Researcher: How does the starting antibody Fv sit on its target, a carrier domain-containing protein from Pseudomonadota?

Target: MTGTRVINLLVKIGLPPDLLHSAESDWQLRTDLGLSSAETLHLQVQLEQLGCTGFNLWDTHDYSLQELETMITAPEENAHSALGRSEVNHG

Starting design: VH: QVQLVQSGAEVKKPGASVKVSCKASGYTFAFELYNWVRQAPGQGLEWMGWIYPLKGRTNYAQKVQGRVTMTADTSTSTAYMDLRSLRSDDTAVYYCARLSGEYPNEGMAVWGQGTTVTVSS VL: DIVMTQTPLSLSVTPGQPASISCKSSQSLLGDSGDNFLYWYLQKPGQPPQLLIYKASNRASGVPDRFSGSGSGTDFTLKISRVEAEDVGIYYCMQMLQSPKTFGQGTKVEIK

Backbone model:
Amino acid sequence: MTGTRVINLLVKIGLPPDLLHSAESDWQLRTDLGLSSAETLHLQVQLEQLGCTGFNLWDTHDYSLQELETMITAPEENAHSALGRSEVNHG
Amino acid sequence: QVQLVQSGAEVKKPGASVKVSCKASGYTFAFELYNWVRQAPGQGLEWMGWIYPLKGRTNYAQKVQGRVTMTADTSTSTAYMDLRSLRSDDTAVYYCARLSGEYPNEGMAVWGQGTTVTVSS
Amino acid sequence: DIVMTQTPLSLSVTPGQPASISCKSSQSLLGDSGDNFLYWYLQKPGQPPQLLIYKASNRASGVPDRFSGSGSGTDFTLKISRVEAEDVGIYYCMQMLQSPKTFGQGTKVEIK
Repeated sequence: MTGTRVINLLVKIGLPPDLLHSAESDWQLRTDLGLSSAETLHLQVQLEQLGCTGFNLWDTHDYSLQELETMITAPEENAHSALGRSEVNHG
Repeated sequence: QVQLVQSGAEVKKPGASVKVSCKASGYTFAFELYNWVRQAPGQGLEWMGWIYPLKGRTNYAQKVQGRVTMTADTSTSTAYMDLRSLRSDDTAVYYCARLSGEYPNEGMAVWGQGTTVTVSS
Repeated sequence: DIVMTQTPLSLSVTPGQPASISCKSSQSLLGDSGDNFLYWYLQKPGQPPQLLIYKASNRASGVPDRFSGSGSGTDFTLKISRVEAEDVGIYYCMQMLQSPKTFGQGTKVEIK
């Protein structure tokens, strides 16, 4: 799918569309795509402009394409559509 | 500064193979797409394919599919293009080219000096 | 494959005068990201191609501001506001929206 929101952001940052269209959803930003600090900063800003919060692309966790797609989709739908969380524990 | 240095000129007979090397300076070799582009005498530019060295992923132009193999050696920062079953119309200058590794991405901004391959009977 | 068509194929220019080269693609180069994946290269005599313009309108690093690109979708233009002797060579447009990457036929620019 050429229209995933994460793929479009990465293309806008400057990653080649050909590579991204051939990538698998489990590819990771640092390990598999080798994002530079400048590219990571730009991606962080773009995600924040889309309303994503509560994440930091520089933490020890190396985010995958699938995780980013979920973050973009889930926060918008979950945060807006529900007071509750989809994962509320016995409380 | 990133530079791409290619192997020297080759003269081949039809049916032979040629392997052109492209050595990159710099330590980001594995994370860049390396494109191969050729130019027949007096002709325009023709894209042949790319390799992503980190994953060994390749994408080949249909015209050369089945005759080309692109490989990379990350320990030597060298990309290779191996073209088999050579024909006279494979006579060309062969270029390697990579995307800029700087933000913003500037397309194919770094080119090797070219390798002349002459196929004659 | 996306066909790239350049006009004119040859251009003879008096030094200091403007030049304009057209590139038309067989389908839109406007990607889902909102960028146009159209690139301009100059190949000077005896040299490899060098990037002039990326994503239709952005000058590559070190390219003089007399070079400008414009256009969107299928119609693109490279302009040289004042041609200099060092601008002699063959100009190519190229698309990077999809594989295979394809080039125009080239426009040879000469000095009168």

Modeller: All structures and outcomes here are computed predictions, not measurements. Numbering is sequential along each chain; binder residues are marked VH or VL, and the rest are the target's.

VH Leu33, Trp50, Tyr52 and Leu99 cover a hydrophobic patch formed by target Pro16, Leu19 and Trp27, while VL Phe37 rests against target Val11 and Pro17. Around this patch, VH Lys55, VH Arg57 and VL Lys101 form salt bridges with target Asp32, Glu24 and Asp18, respectively.

Researcher: The first step is VH Ser100 to Arg. Does it improve binding over the start?

Modeller: Yes, predicted binding improves greatly. The CDR-H3 serine has no stable contact. Arginine lies along target Leu15 and Pro16, hydrogen-bonds to the backbone of target Leu33 and Gly34, and forms a salt bridge with Glu39. Its reach and charge probably suit this site together. This becomes the working design.

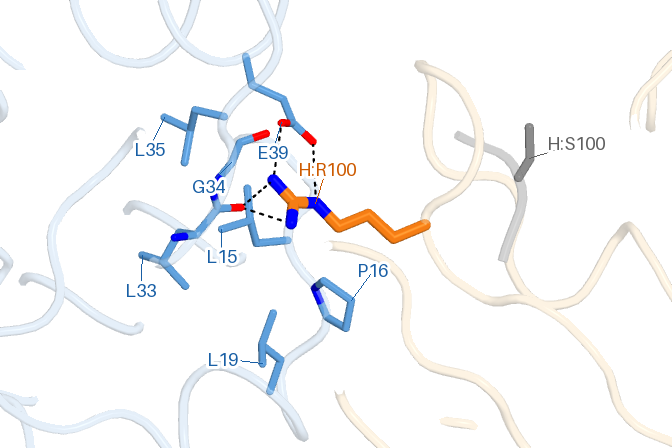
VH Ser100 to Arg near target Leu15, Pro16 and Glu39, with the old binder laid onto the new pose, the old side chain gray, the new one orange and target residues blue. Throughout, dashed lines are the polar contacts of just the one model drawn; a bond that most other predictions lack is treated as absent in the text.

Researcher: How does VH Tyr52 to Trp with VH Leu54 to Lys fare against the working design?

Modeller: It fares far worse in the prediction. In CDR-H2, tryptophan still touches Leu19 and Trp27 but lacks tyrosine's hydrogen bond to the Asp32 backbone. Lysine trades packing against Asp32 for a bond to the target's Thr31 backbone, and VH Arg57 loses its salt bridge. Either edit could be responsible, and neither is kept.

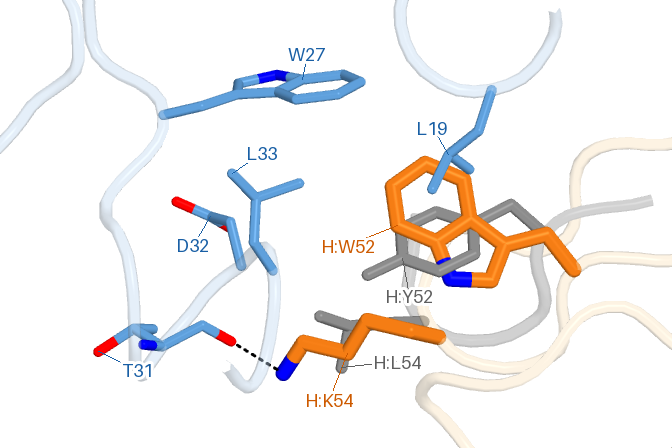
VH Tyr52 to Trp and VH Leu54 to Lys beside target Leu19, Trp27, Thr31 and Asp32.

Researcher: Does VH Leu99 to Ser with VL Lys101 to Tyr gain or lose affinity?

Modeller: It loses predicted affinity, so both are dropped. Serine gives up the CDR-H3 leucine's contact with Pro16. In CDR-L3, tyrosine touches and hydrogen-bonds to Asp18 but cannot replace lysine's charge. Lost packing, the lost salt bridge or both may matter.

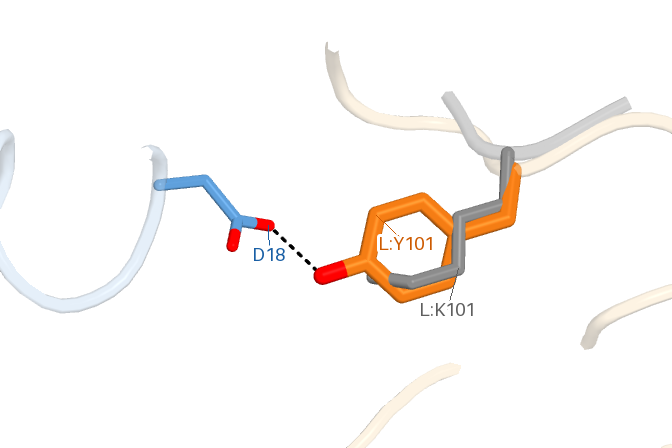
VL Lys101 to Tyr beside target Asp18.

Researcher: Is VH Arg57 to Val with VL Gly31 to Tyr harmful or helpful to the complex?

Modeller: Helpful, as modelled. In CDR-H2, valine keeps contact with Trp27 while giving up arginine's links to Ser22 and Glu24. In CDR-L1, where glycine had no lasting contact, tyrosine lies against Met1, Asn8, Val11 and Pro17 and hydrogen-bonds to Asn8 and His21. The added surface may outweigh the lost salt bridge, though neither edit is isolated. Both enter the working design.

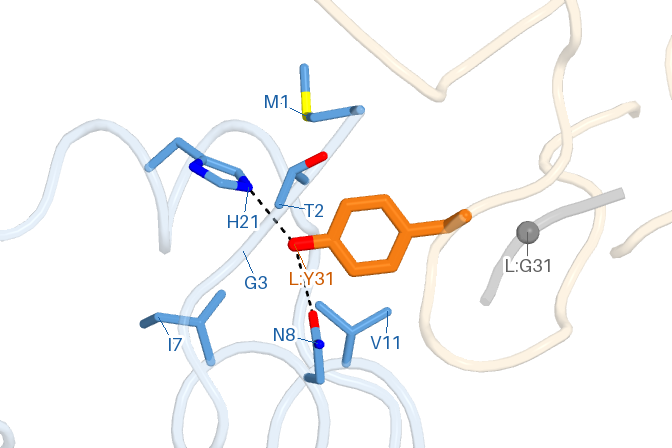
VL Gly31 to Tyr among target Met1, Asn8, Val11 and His21.

Researcher: Does VH Lys55 to Phe improve binding?

Modeller: No, predicted binding declines, and lysine stays. The ring in CDR-H2 still meets Trp27 and Asp32, but the salt bridge to Asp32 disappears, and VH Asn105 loses hold of Gly14. Packing alone seems a poor substitute for a positive charge here.

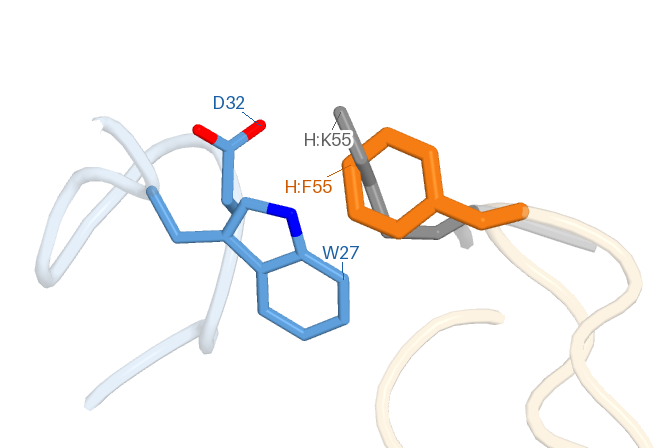
VH Lys55 to Phe beside target Trp27 and Asp32.

Researcher: How does VH Tyr103 to Gln with VL Tyr31 to Met fare?

Modeller: About equally, by the prediction, so the working design stands. Glutamine loses the CDR-H3 tyrosine's contacts with Ala38 and His42. Methionine retains Val11 and Pro17 but makes neither of the CDR-L1 tyrosine's hydrogen bonds. The lost contacts may therefore contribute little.

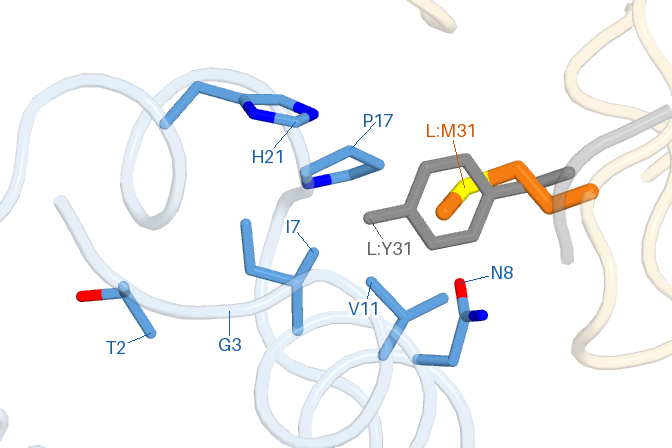
VL Tyr31 to Met near target Asn8, Val11, Pro17 and His21.

Researcher: Does VH Leu33 to Ile with VH Arg100 to Ser gain or lose affinity?

Modeller: It loses computed affinity and is set aside. Isoleucine in CDR-H1 keeps Leu19 and adds Pro16, but serine gives up all of arginine's contacts. Since that reverses the first step, losing arginine is the likelier cause.

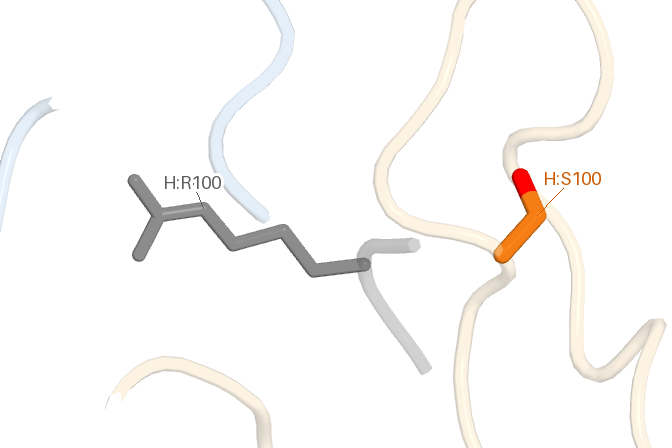
VH Arg100 to Ser, with the old binder laid onto the new pose and no target residue close enough to draw.

Researcher: Is VH Phe31 to Thr with VL Met96 to Tyr harmful or helpful?

Modeller: Neither; it is predicted to be roughly neutral. Threonine in CDR-H1 touches Gly34 as phenylalanine does, suggesting the ring is dispensable. In CDR-L3, methionine only grazes Pro17, while tyrosine settles against Pro16 without a net benefit for the pair. Neither is carried forward.

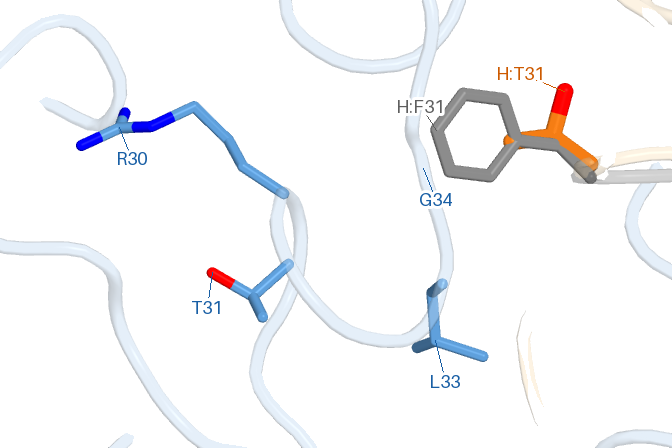
VH Phe31 to Thr near target Leu33 and Gly34.

Researcher: Does binding improve when VH Leu33 to Trp accompanies VL Met96 to Tyr?

Modeller: No, modelled binding declines, and both are dropped. Tryptophan extends leucine's contact with Leu19 to Pro16 and Asp18, while the tyrosine only brushes Pro16 and Pro17. Meanwhile VH Leu99 loses Pro16, and VH Tyr103 its hydrogen bond to His42. The same VL edit appears in the preceding neutral step, so crowding by tryptophan is a plausible cause.

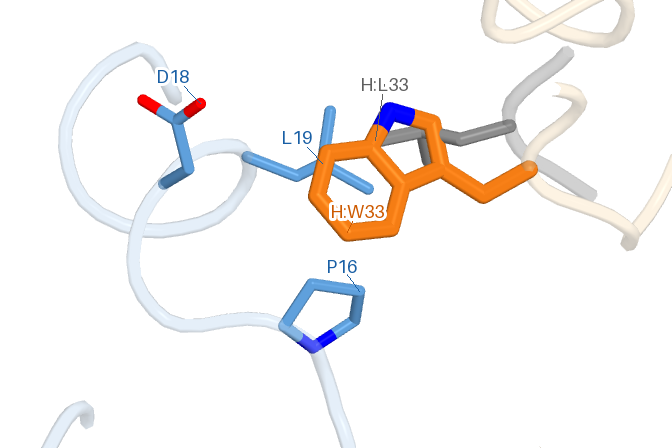
VH Leu33 to Trp beside target Pro16, Asp18 and Leu19.

Researcher: How does VH Phe31 to Arg with VL Ser33 to Asp fare?

Modeller: It fares better in the prediction, and both join the working design. Arginine stays against Gly34, adds a hydrogen bond to its backbone and forms a salt bridge with Glu39. In CDR-L1, aspartate keeps serine's contact with Lys12 but not Val11, and VL Tyr31 lets go of Pro17 and His21. More positive charge at Glu39 may explain the gain, though the edits' shares cannot be separated.

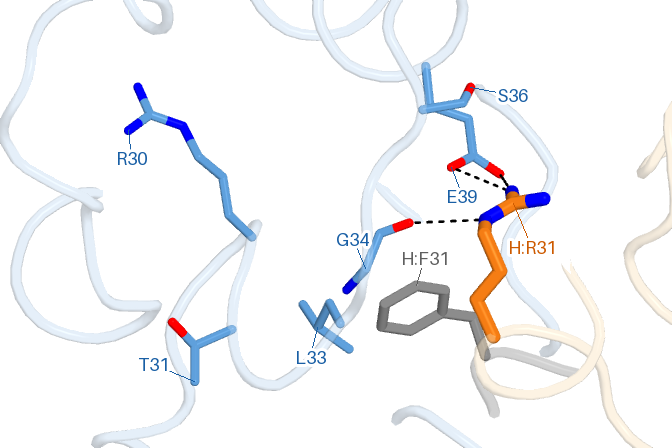
VH Phe31 to Arg near target Gly34, Ser36 and Glu39.

Researcher: Does VH Arg100 to Trp gain or lose affinity?

Modeller: It loses predicted affinity, so arginine stays. Tryptophan finds no stable contact, forfeiting Leu15, Pro16, the backbone bond to target Leu33 and the salt bridge to Glu39. A rigid, neutral ring apparently cannot stand in for a flexible, charged chain.

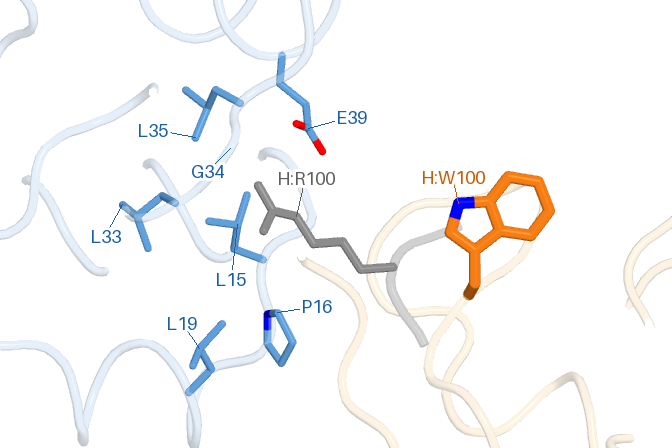
VH Arg100 to Trp with target Leu15, Pro16, Leu33 and Glu39.

Researcher: Is VH Lys55 to His with VH Arg100 to Leu harmful or helpful?

Modeller: Very harmful, as modelled, and neither is kept. Histidine remains against Trp27 and Asp32 and hydrogen-bonds to Trp27, while leucine retains only Pro16. Both positions lose their salt bridges, which probably compounds the cost seen when each is changed alone.

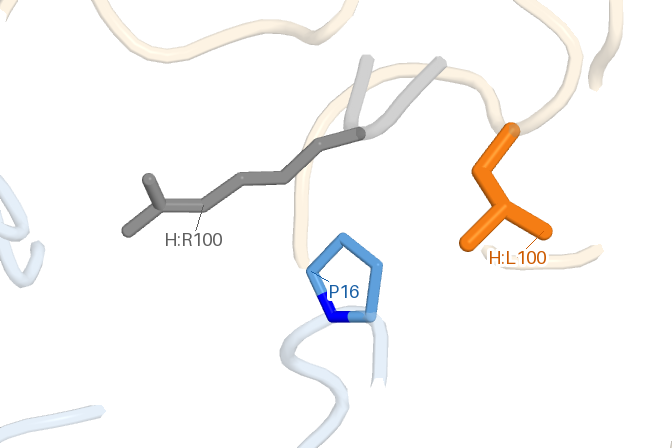
VH Arg100 to Leu beside target Pro16, with the old binder laid onto the new pose.

Researcher: Does VH Lys55 to Asn improve binding?

Modeller: No, predicted binding declines, and lysine remains. The shorter, neutral asparagine touches Trp27 but no longer reaches Asp32. Every replacement tried here loses that salt bridge, which points to charge as the requirement.

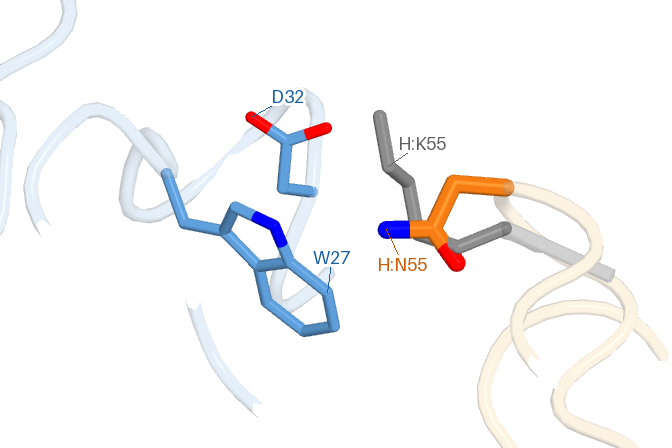
VH Lys55 to Asn near target Trp27 and Asp32.

Researcher: How does VH Arg100 to Lys with VL Ser99 to Glu fare?

Modeller: It is predicted to fare far worse and is set aside. Lysine keeps the charge but only skims Gly14, reproducing none of arginine's contacts. In CDR-L3, glutamate replaces serine's hydrogen bond to Asp18 with a negative charge pressed against that acid. Repulsion and the loss of arginine's branched, hydrogen-bonding tip could both contribute.

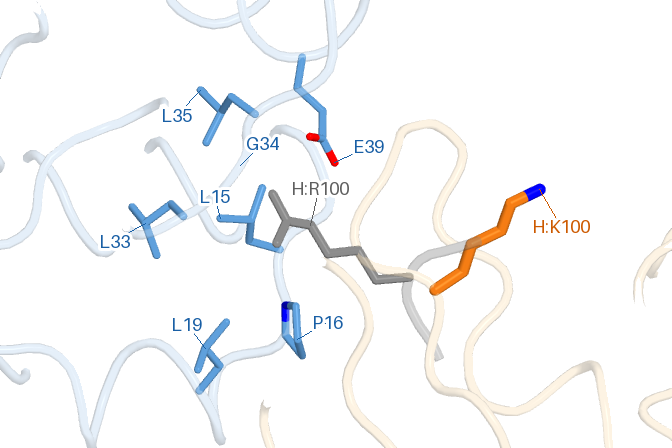
VH Arg100 to Lys with target Leu15, Pro16, Leu33 and Glu39.

Researcher: Does VH Tyr103 to Ser gain or lose affinity?

Modeller: Neither; predicted affinity is conserved. In the current working design this CDR-H3 tyrosine has no persistent target contact, and serine makes none, so there seems little to lose. Tyrosine stays.

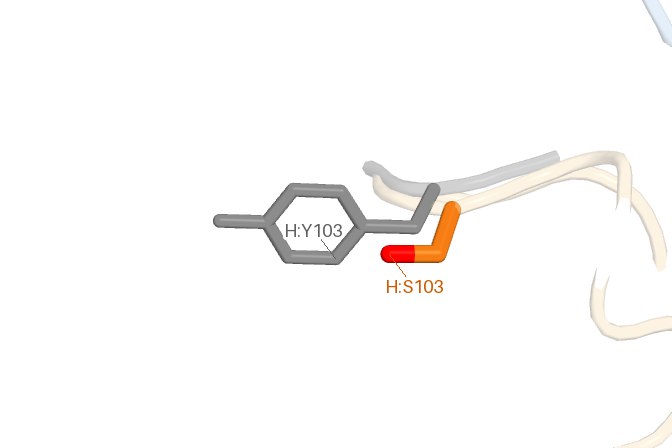
VH Tyr103 to Ser, with no target residue near enough to draw.

Researcher: Which design comes out best overall?

Modeller: The one carrying VH Phe31 to Arg, VH Arg57 to Val, VH Ser100 to Arg, VL Gly31 to Tyr and VL Ser33 to Asp. It is predicted to bind far better than the start, and its interface is modelled with confidence.

Final design: VH: QVQLVQSGAEVKKPGASVKVSCKASGYTFARELYNWVRQAPGQGLEWMGWIYPLKGVTNYAQKVQGRVTMTADTSTSTAYMDLRSLRSDDTAVYYCARLRGEYPNEGMAVWGQGTTVTVSS VL: DIVMTQTPLSLSVTPGQPASISCKSSQSLLYDDGDNFLYWYLQKPGQPPQLLIYKASNRASGVPDRFSGSGSGTDFTLKISRVEAEDVGIYYCMQMLQSPKTFGQGTKVEIK

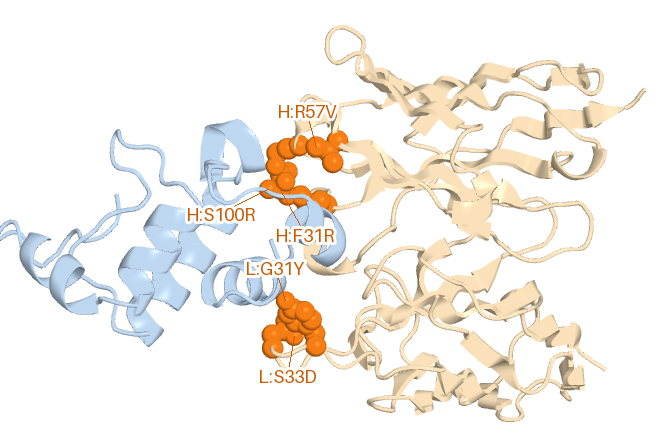
The whole final complex, with the target pale blue, the binder pale orange and side chains that differ from the start as orange spheres.

Researcher: What does this target want from a binder?

Modeller: The predictions favor positive charges that reach the acids around its hydrophobic patch. The clearest cases are VH Arg100, which combines packing, backbone hydrogen bonding and a salt bridge to Glu39, and VH Lys55 at Asp32. Paired edits give less direct support for VH Arg31 at Glu39 and for VL Lys101 and VL Ser99 at Asp18.

Over the patch, they favor moderately sized hydrophobic side chains, as in VH Leu33 and VH Leu99, alongside VH Tyr52 with its hydroxyl. VL position 31 appears to accept tyrosine or methionine against Val11, and VH position 103 tolerates smaller polar residues. They argue against replacing VH Arg100 or neutralizing VH Lys55 and, more tentatively, against a bulky ring at VH position 33 or an acid facing Asp18.